# Designing a minibinder against NADH-quinone oxidoreductase subunit C

The target is NADH-quinone oxidoreductase subunit C from the Terrabacteria group.

Target sequence: MSECAEQCIAIVREEYDGEILESGTMGQYEVVFSVPAEQIVQFATYIAKRGWWHLATITGQDLGEEIQMLYHFNAEEPPAVTIKAAVPKSDPRLPSITPQLPAATMYEREIFDLLGVQFEGHPRLERLVLSDDWPEGVYPLRLEELAKQAERDEEEKA

Starting binder: QRRRRRRRARLLRRILLRHIRYYLELAKSNSNDDKTAPRVRQNLRQLIIALKRFAKHDDDNEEVKEIIEEVEEEEKALQ

Modelled complex:
């Protein structure tokens, strides 16, 4: 398993013509690549064509100054591939992969709702979960919202 | 309206629970990996916080109780 994951990294680094910021294994079953946000379409398309055709989900995390997206791809056999791309929290935008990989349609809309990331070129980037009466600027997975819950928990202990 | 807020809470809860379950499967598959387990647990904690803040609408939510217990069980596996 880990030999296959290391071989996967070597093959991708040899074949892919763009920039890979970091790569590594995540346990026995996952390989991780970090790429510049502006290359996300190019790299995700390459990964899908190379055999990781199944986009299982997209997740995201507020890191403070950046918001990080994680694109989780599967093949028929291990390892899975995770692509990381980060954008500035002050201007959180990157190209949508949906035009090339339509399975991303709803996943990108989820991240738009949860973290406020703009996916440029998405055919229908509208609120998916949060309705029109949801407060503007309130994103459930941003650190400022998580901190408000922590304050509430401390008050309940008092 | 009250019905819109309740429907929104249910939809958000469903999405957050799906993400939590995805990360729980990752944690179970990689439970002894020093690199994977800390990152996955951090993400699970953040998702649980968001669930409590925005998606826990009523007290009688068995799925929320079950998933919180499952996350706690996964963390105990290191002891």
């Amino acid at each position: 398993m880990s030999e296959c994951a290391e071989q996967c990294i070597a093959i991708v680094r040899e074949e892919y013509d763009g920039e890979i910021l970091e790569s590594g294994t995540m346990g026995q079953y996952e390989v991780v690549f970090s790429v510049p946000a502006e290359q996300i379409v190019q790299f995700a398309t390459y990964i899908a064509k190379r055999g990781w055709w199944h986009l299982a989900t997209i997740t995201g995390q507020d890191l403070g100054e950046e918001i990080q997206m994680l694109y989780h791809f599967n093949a028929e056999e291990p390892p899975a591939v995770t692509i990381k791309a980060a954008v500035p929290k002050s201007d959180p935008r990157l190209p949508s992969i949906t035009p090339q990989l339509p399975a991303a349609t709803m996943y990108e809309r989820e991240i738009f709702d949860l973290l406020g990331v703009q996916f440029e070129g998405h055919p229908r980037l509208e609120r998916l979960v949060l309705s029109d009466d949801w407060p503007e600027g309130v994103y459930p997975l941003r650190l400022e919202e998580l901190a408000k819950q922590a304050e509430r928990d401390e008050e309940e202990k008092a | 309206q009250r019905r819109r807020r309740r429907r929104r809470a249910r939809l958000l809860r469903r999405i957050l629970l799906r993400h939590i379950r995805y990360y729980l499967e990752l944690a179970k598959s990689n439970s002894n990996d020093d690199k994977t387990a800390p990152r996955v647990r951090q993400n699970l904690r953040q998702l649980i916080i968001a669930l409590k803040r925005f998606a826990k609408h009523d007290d009688d939510n068995e799925e929320v109780k079950e998933i919180i217990e499952e996350v706690e069980e996964e963390e105990k596996a290191l002891q």

All structures and binding outcomes here are computational predictions, with no experimental measurement behind them.

## Helix 1 and its charged contacts

Per the model, R8K probably leaves recognition of the target intact. In helix 1, the binder's Arg8 lies against the target's Leu130 and Trp134, hydrogen-bonds to Ser131 and forms a salt bridge with Asp133. Lysine trades these for contact with Ser131 and a hydrogen bond to the Leu130 backbone, so that particular bridge seems dispensable. The starting design remains the parent sequence.

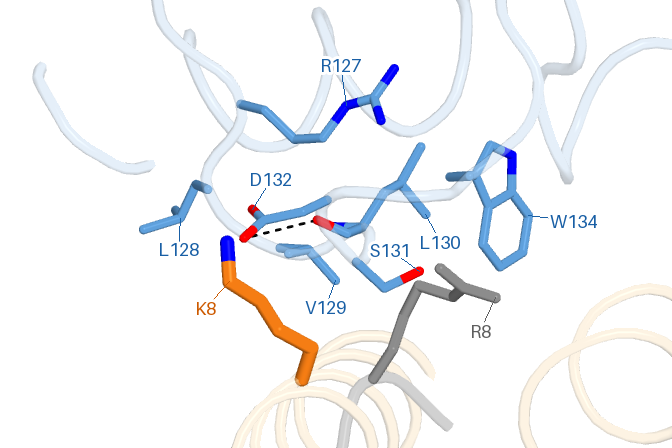
R8K beside the target's stretch from Arg127 to Asp132 and Trp134, with the old side chain in gray, the new one in orange and target residues in blue. In every panel, a dashed line is a polar contact in that particular model; the discussion ignores those that don't recur across predictions.

The next variant combines E25R and L26E, and its predicted binding is stronger than the parent's. The binder's Glu25 has no stable partner, and Leu26 only grazes the target's Glu30. After the change the pose shifts: Arg25 forms a salt bridge with Glu30, while Glu26 pairs with the target's Lys84 and rests on its Met26. Matching these opposite charges is a likely source of the gain, though neither mutation can be credited alone. Both enter the parent sequence.

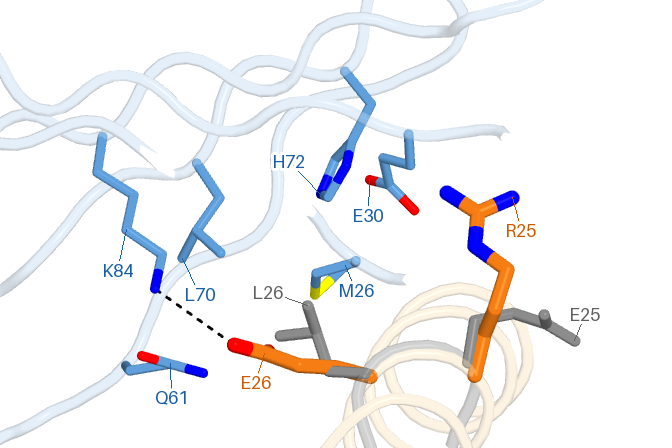
L26E and E25R near the target's Met26, Glu30 and Lys84, with the old binder laid onto the new pose.

With R18N, R25F and A50R together, the binder is expected to grip the target less tightly. No reliable pose emerges, so we can only consider what is taken away. The binder's Arg18 bonds to the target's Thr57 and Glu110, and Arg25 pairs with Glu30; neither replacement can make a salt bridge. Meanwhile, Arg50 in helix 2 puts a charge where alanine skims the target's Leu141 and Leu146. Any of these could hurt, and none is kept.

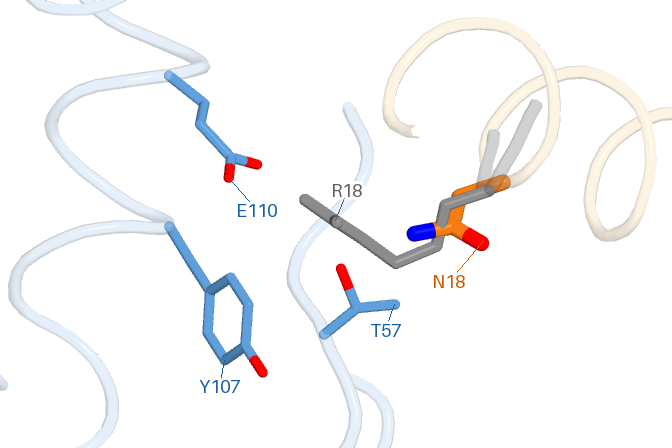
R18N with the target's Thr57, Tyr107 and Glu110.

## Helix 2, a loop and neighboring helix 1 sites

When K56Q modifies the binder, predicted affinity holds steady. Position 56 sits in a binder loop, where neither lysine nor glutamine makes lasting contact with the target, which probably explains the indifference. The parent keeps Lys56.

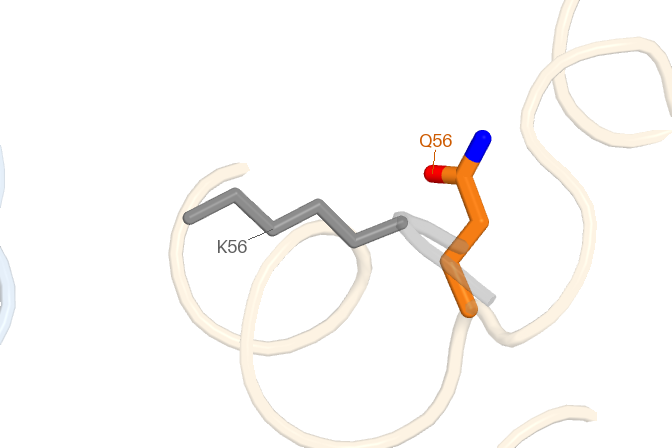
K56Q, with the old binder laid onto the new pose and no target residue close enough to draw.

Per the model, the combination of I15Q, E26D and Q46N probably impairs recognition severely. In the parent, Ile15 sits against the target's Glu110 and Val129, Glu26 pairs with Lys84, and Gln46 of helix 2 touches Leu143 and Leu146. The variant makes the first side chain polar and shortens the other two, plausibly costing both hydrophobic contact and reach. The model cannot place it with confidence, and the damage cannot be assigned to one mutation. The parent stands.

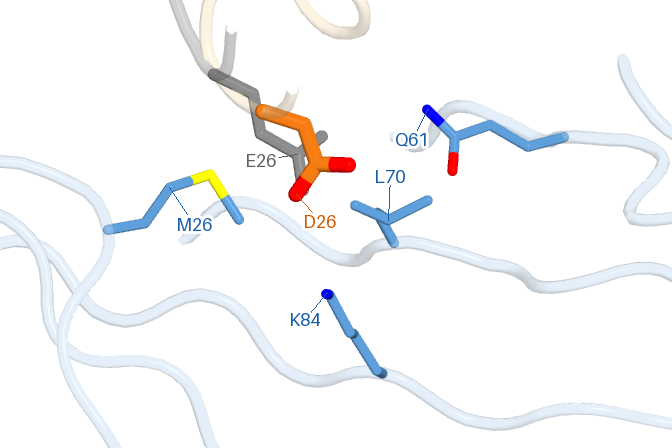
E26D with the target's Met26, Gln61, Leu70 and Lys84.

For the Q46F variant, computed binding is on par with the parent's. Phenylalanine keeps glutamine's contacts with the target's Leu143 and Leu146 and extends to Ala147 and Ala150, a surface that should suit a nonpolar ring. Elsewhere some contacts appear and others vanish, including the salt bridge from the binder's Arg5 to the target's Asp133. These changes may cancel out, and Gln46 stays.

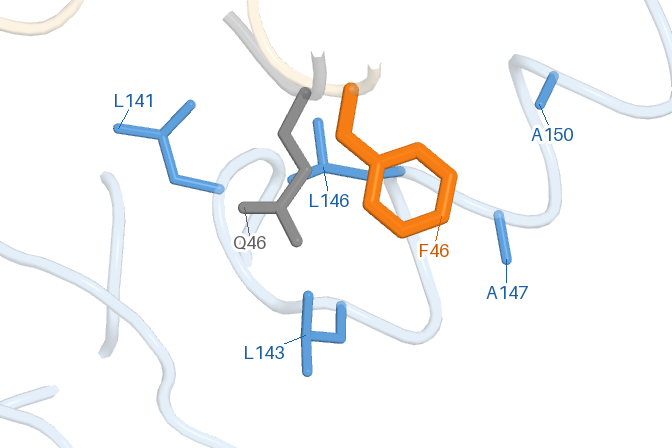
Q46F with the target's Leu141, Leu143, Leu146, Ala147 and Ala150.

The N30S form of the binder is predicted to hold the target about as tightly. The binder's Asn30, in helix 1, touches the target's Met26, and the shorter serine no longer does. That contact apparently contributes little. The parent is unchanged.

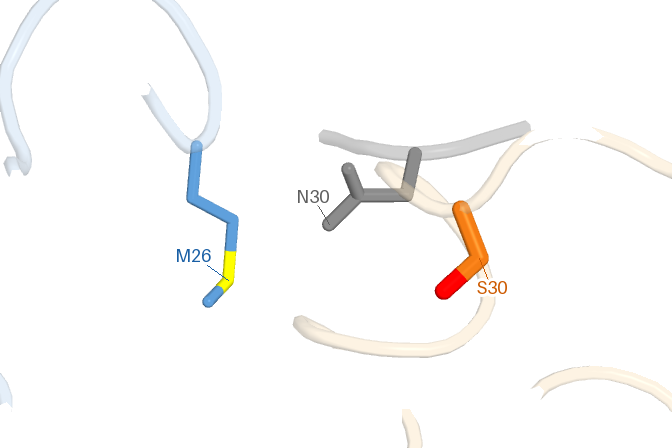
N30S beside the target's Met26.

## The face of helix 1

With I15V, the binder's modelled affinity rises. Isoleucine contacts the target's Glu110 and Val129, whereas valine, smaller by one carbon, contacts Glu110 and Leu114. Several contacts elsewhere disappear, so the gain does not come from simply touching more of the target. A compact hydrophobic side chain may sit more comfortably here, though the contacts do not settle the matter. Val15 joins the parent sequence.

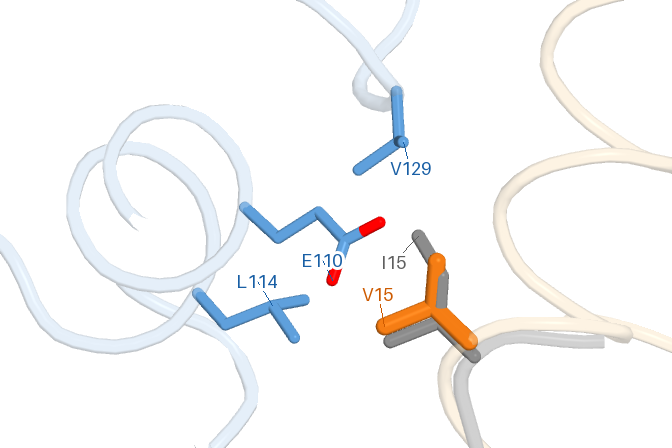
I15V with the target's Glu110, Leu114 and Val129.

Per the model, pairing E26D with L47Y probably weakens recognition. The binder's Glu26 hydrogen-bonds to the target's Gln61 and pairs with Lys84. In a shifted pose, the shorter Asp26 loses both interactions and lies near the target's Glu30, a like charge. On helix 2, Tyr47 keeps leucine's contact with the target's Leu141 and adds a hydrogen bond to the Gly60 backbone. Aspartate is the more obvious suspect, but it is never tested alone. Neither mutation is retained.

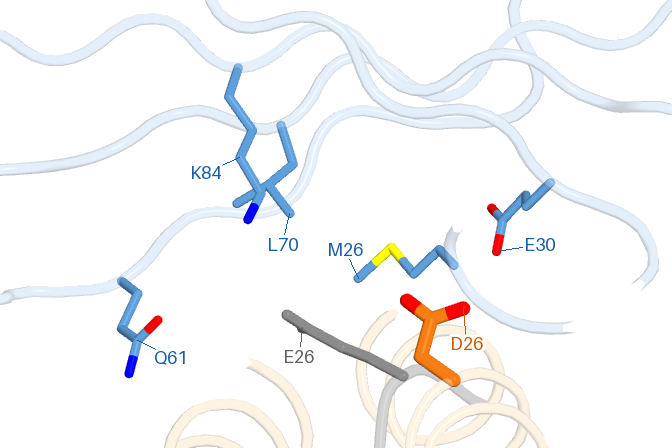
E26D with the target's Met26, Glu30, Gln61 and Lys84.

Binding of the R18K variant is predicted to be comparable to the parent's. Lysine preserves arginine's hydrogen bond to the target's Thr57 and its salt bridge with Glu110, while swapping contact with Tyr107 for Thr59. A long, positive side chain of either kind seems to serve. The parent retains Arg18.

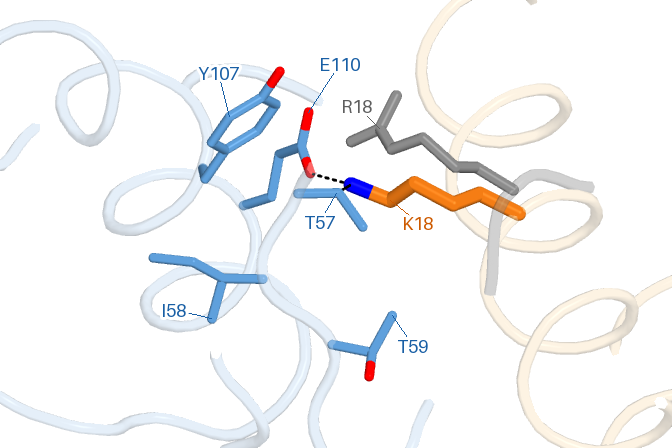
R18K with the target's Thr57, Thr59, Tyr107 and Glu110.

The binder carrying R4H and R8E is expected to grip far less tightly. In the current parent, Arg4 and Arg8 both form salt bridges with the target's Asp132. His4 makes no steady contact, and Glu8 touches Ser131 and bonds to its backbone but gives up Val129, Leu130 and Asp132. Removing one positive charge and reversing another beside an acidic loop probably explains the drop, although the two effects cannot be separated. Both arginines stay.

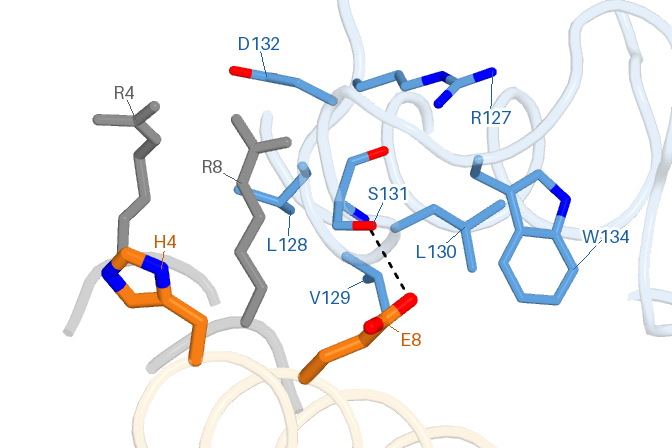
R8E and R4H with the target's stretch from Arg127 to Asp132 and Trp134.

## Around the target's Gln61, Asp132 and Leu146

When N43Y is introduced into helix 2, predicted affinity goes up. Asparagine only brushes the target's Gln61, Asp62 and Leu63. Tyrosine lies against Gln61 and Leu146 and hydrogen-bonds to the Gly60 backbone, so its long ring and polar tip appear well suited to spanning this gap. The binder's Tyr23 loses its own bond to Gly60, while its Tyr22 gains contact with the target's Met26 and Leu70. Tyr43 is carried forward.

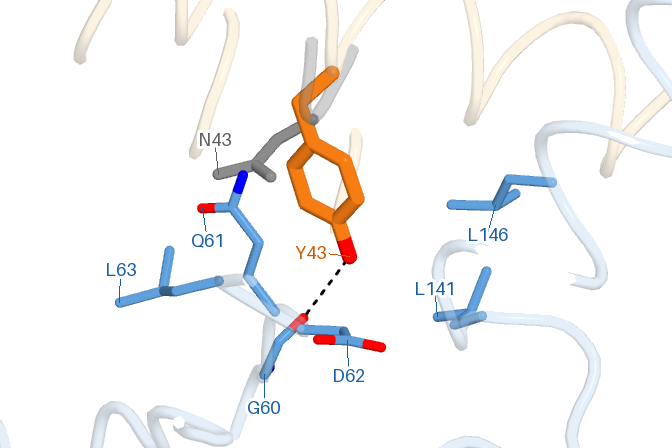
N43Y with the target's Gly60, Gln61, Asp62, Leu63 and Leu146.

Per the model, R8K in this newer parent probably leaves recognition much as it is. Lysine keeps arginine's contact with the target's Val129, hydrogen bond to the Leu130 backbone and salt bridge with Asp132, losing only a bond to the Leu128 backbone. Positive charge seems to matter more here than which residue supplies it. Arg8 remains.

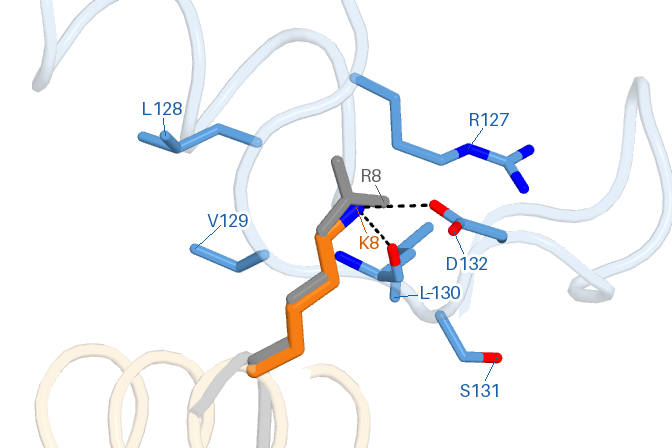
R8K with the target's stretch from Arg127 to Asp132.

The R39Q variant has computed binding similar to the parent's. Neither arginine nor glutamine at this helix 2 position engages the target consistently in these models, so there seems little to lose or gain. The parent keeps Arg39.

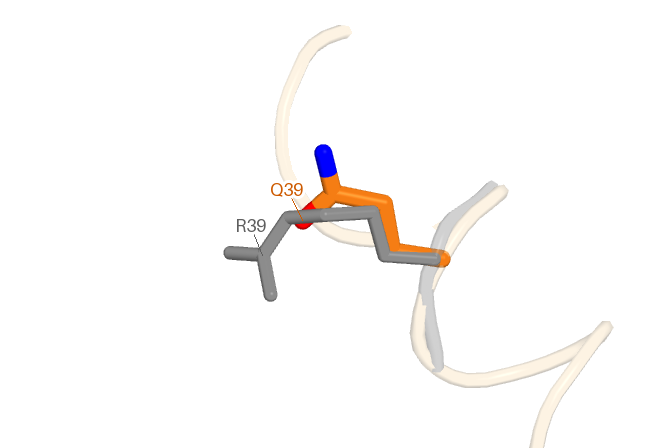
R39Q, with no target residue close enough to draw.

The Q46L form is predicted to hold the target less tightly. Glutamine and leucine both rest on the target's Leu146, so the contacts do not explain the decline. Since phenylalanine was tolerated in an earlier parent, a general need for polarity is not a convincing explanation either. Gln46 is retained.

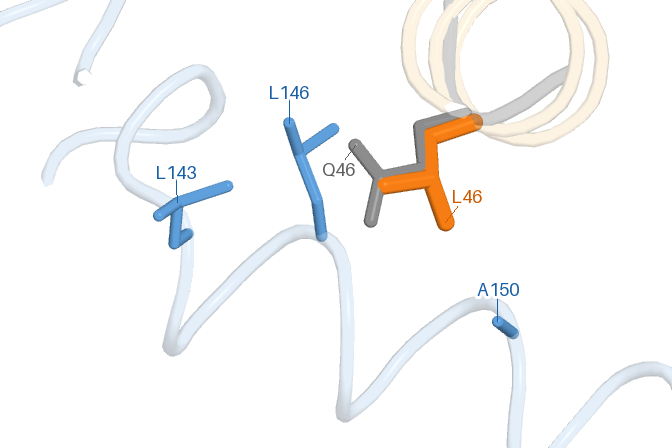
Q46L with the target's Leu143, Leu146 and Ala150.

With Y23F, S29A and A50L, the binder's modelled affinity increases. Tyr23 makes only glancing contact, whereas phenylalanine, lacking the hydroxyl, settles against the target's Gln61 and Leu70. Ala29 touches the target's Met26, as serine does. In helix 2, Leu50 reaches Leu146 and Gln149, where alanine only skims the surface. Closer nonpolar packing is a reasonable explanation, but the credit belongs to the set. All three are kept.

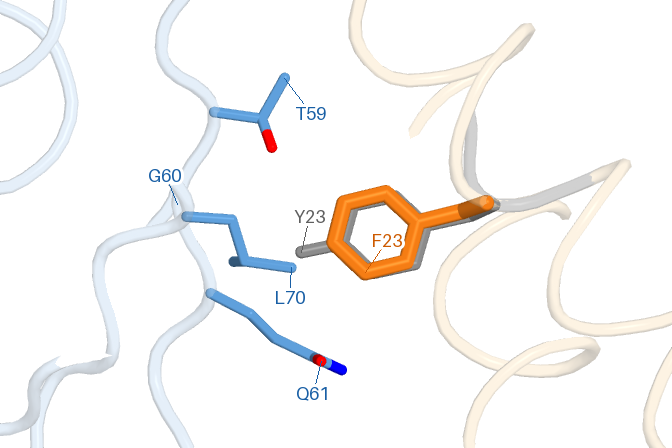
Y23F with the target's Thr59, Gly60, Gln61 and Leu70.

## What this target wants from a binder

The best design carries I15V, Y23F, E25R, L26E, S29A, N43Y and A50L. Its predicted binding is far better than that of the starting design, and its interface is modelled with confidence.

Final binder: QRRRRRRRARLLRRVLLRHIRYFLREAKANSNDDKTAPRVRQYLRQLIILLKRFAKHDDDNEEVKEIIEEVEEEEKALQ

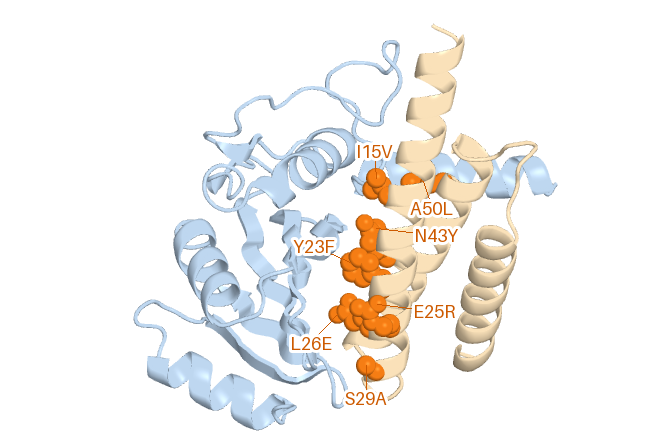
The final complex, with the target in pale blue, the binder in pale orange and side chains that differ from the start as orange spheres.

The predictions favor matched charges along helix 1. Arginines at binder positions 4, 5 and 8 face the target's Asp132 and Asp133, and Arg18 meets Glu110; lysine serves about as well at 8 or 18. Arg25 and Glu26 complement the target's Glu30 and Lys84.

Among these charges, the models favor fitted, mostly nonpolar packing: a compact valine at binder position 15 against the target's Leu114, and tyrosine at 43 reaching Gly60, Gln61 and Leu146. Both improve predicted binding as single mutations. Phe23 by the target's Leu70, Ala29 by Met26 and Leu50 by Leu146 are supported as a group. The binder's Leu11, Leu12, His19, Tyr22, Ile49, Arg53 and Phe54 also line the interface but are never varied, while positions 30, 39 and 56 tolerate the substitutions tried.

The predictions argue against leucine at binder position 46, where glutamine is a sound choice. With less certainty, because these changes come only in combinations, they also discourage stripping positive charge from 4, 8, 18 or 25, shortening Glu26 to aspartate, and placing a polar side chain at 15 or a charged one at 50.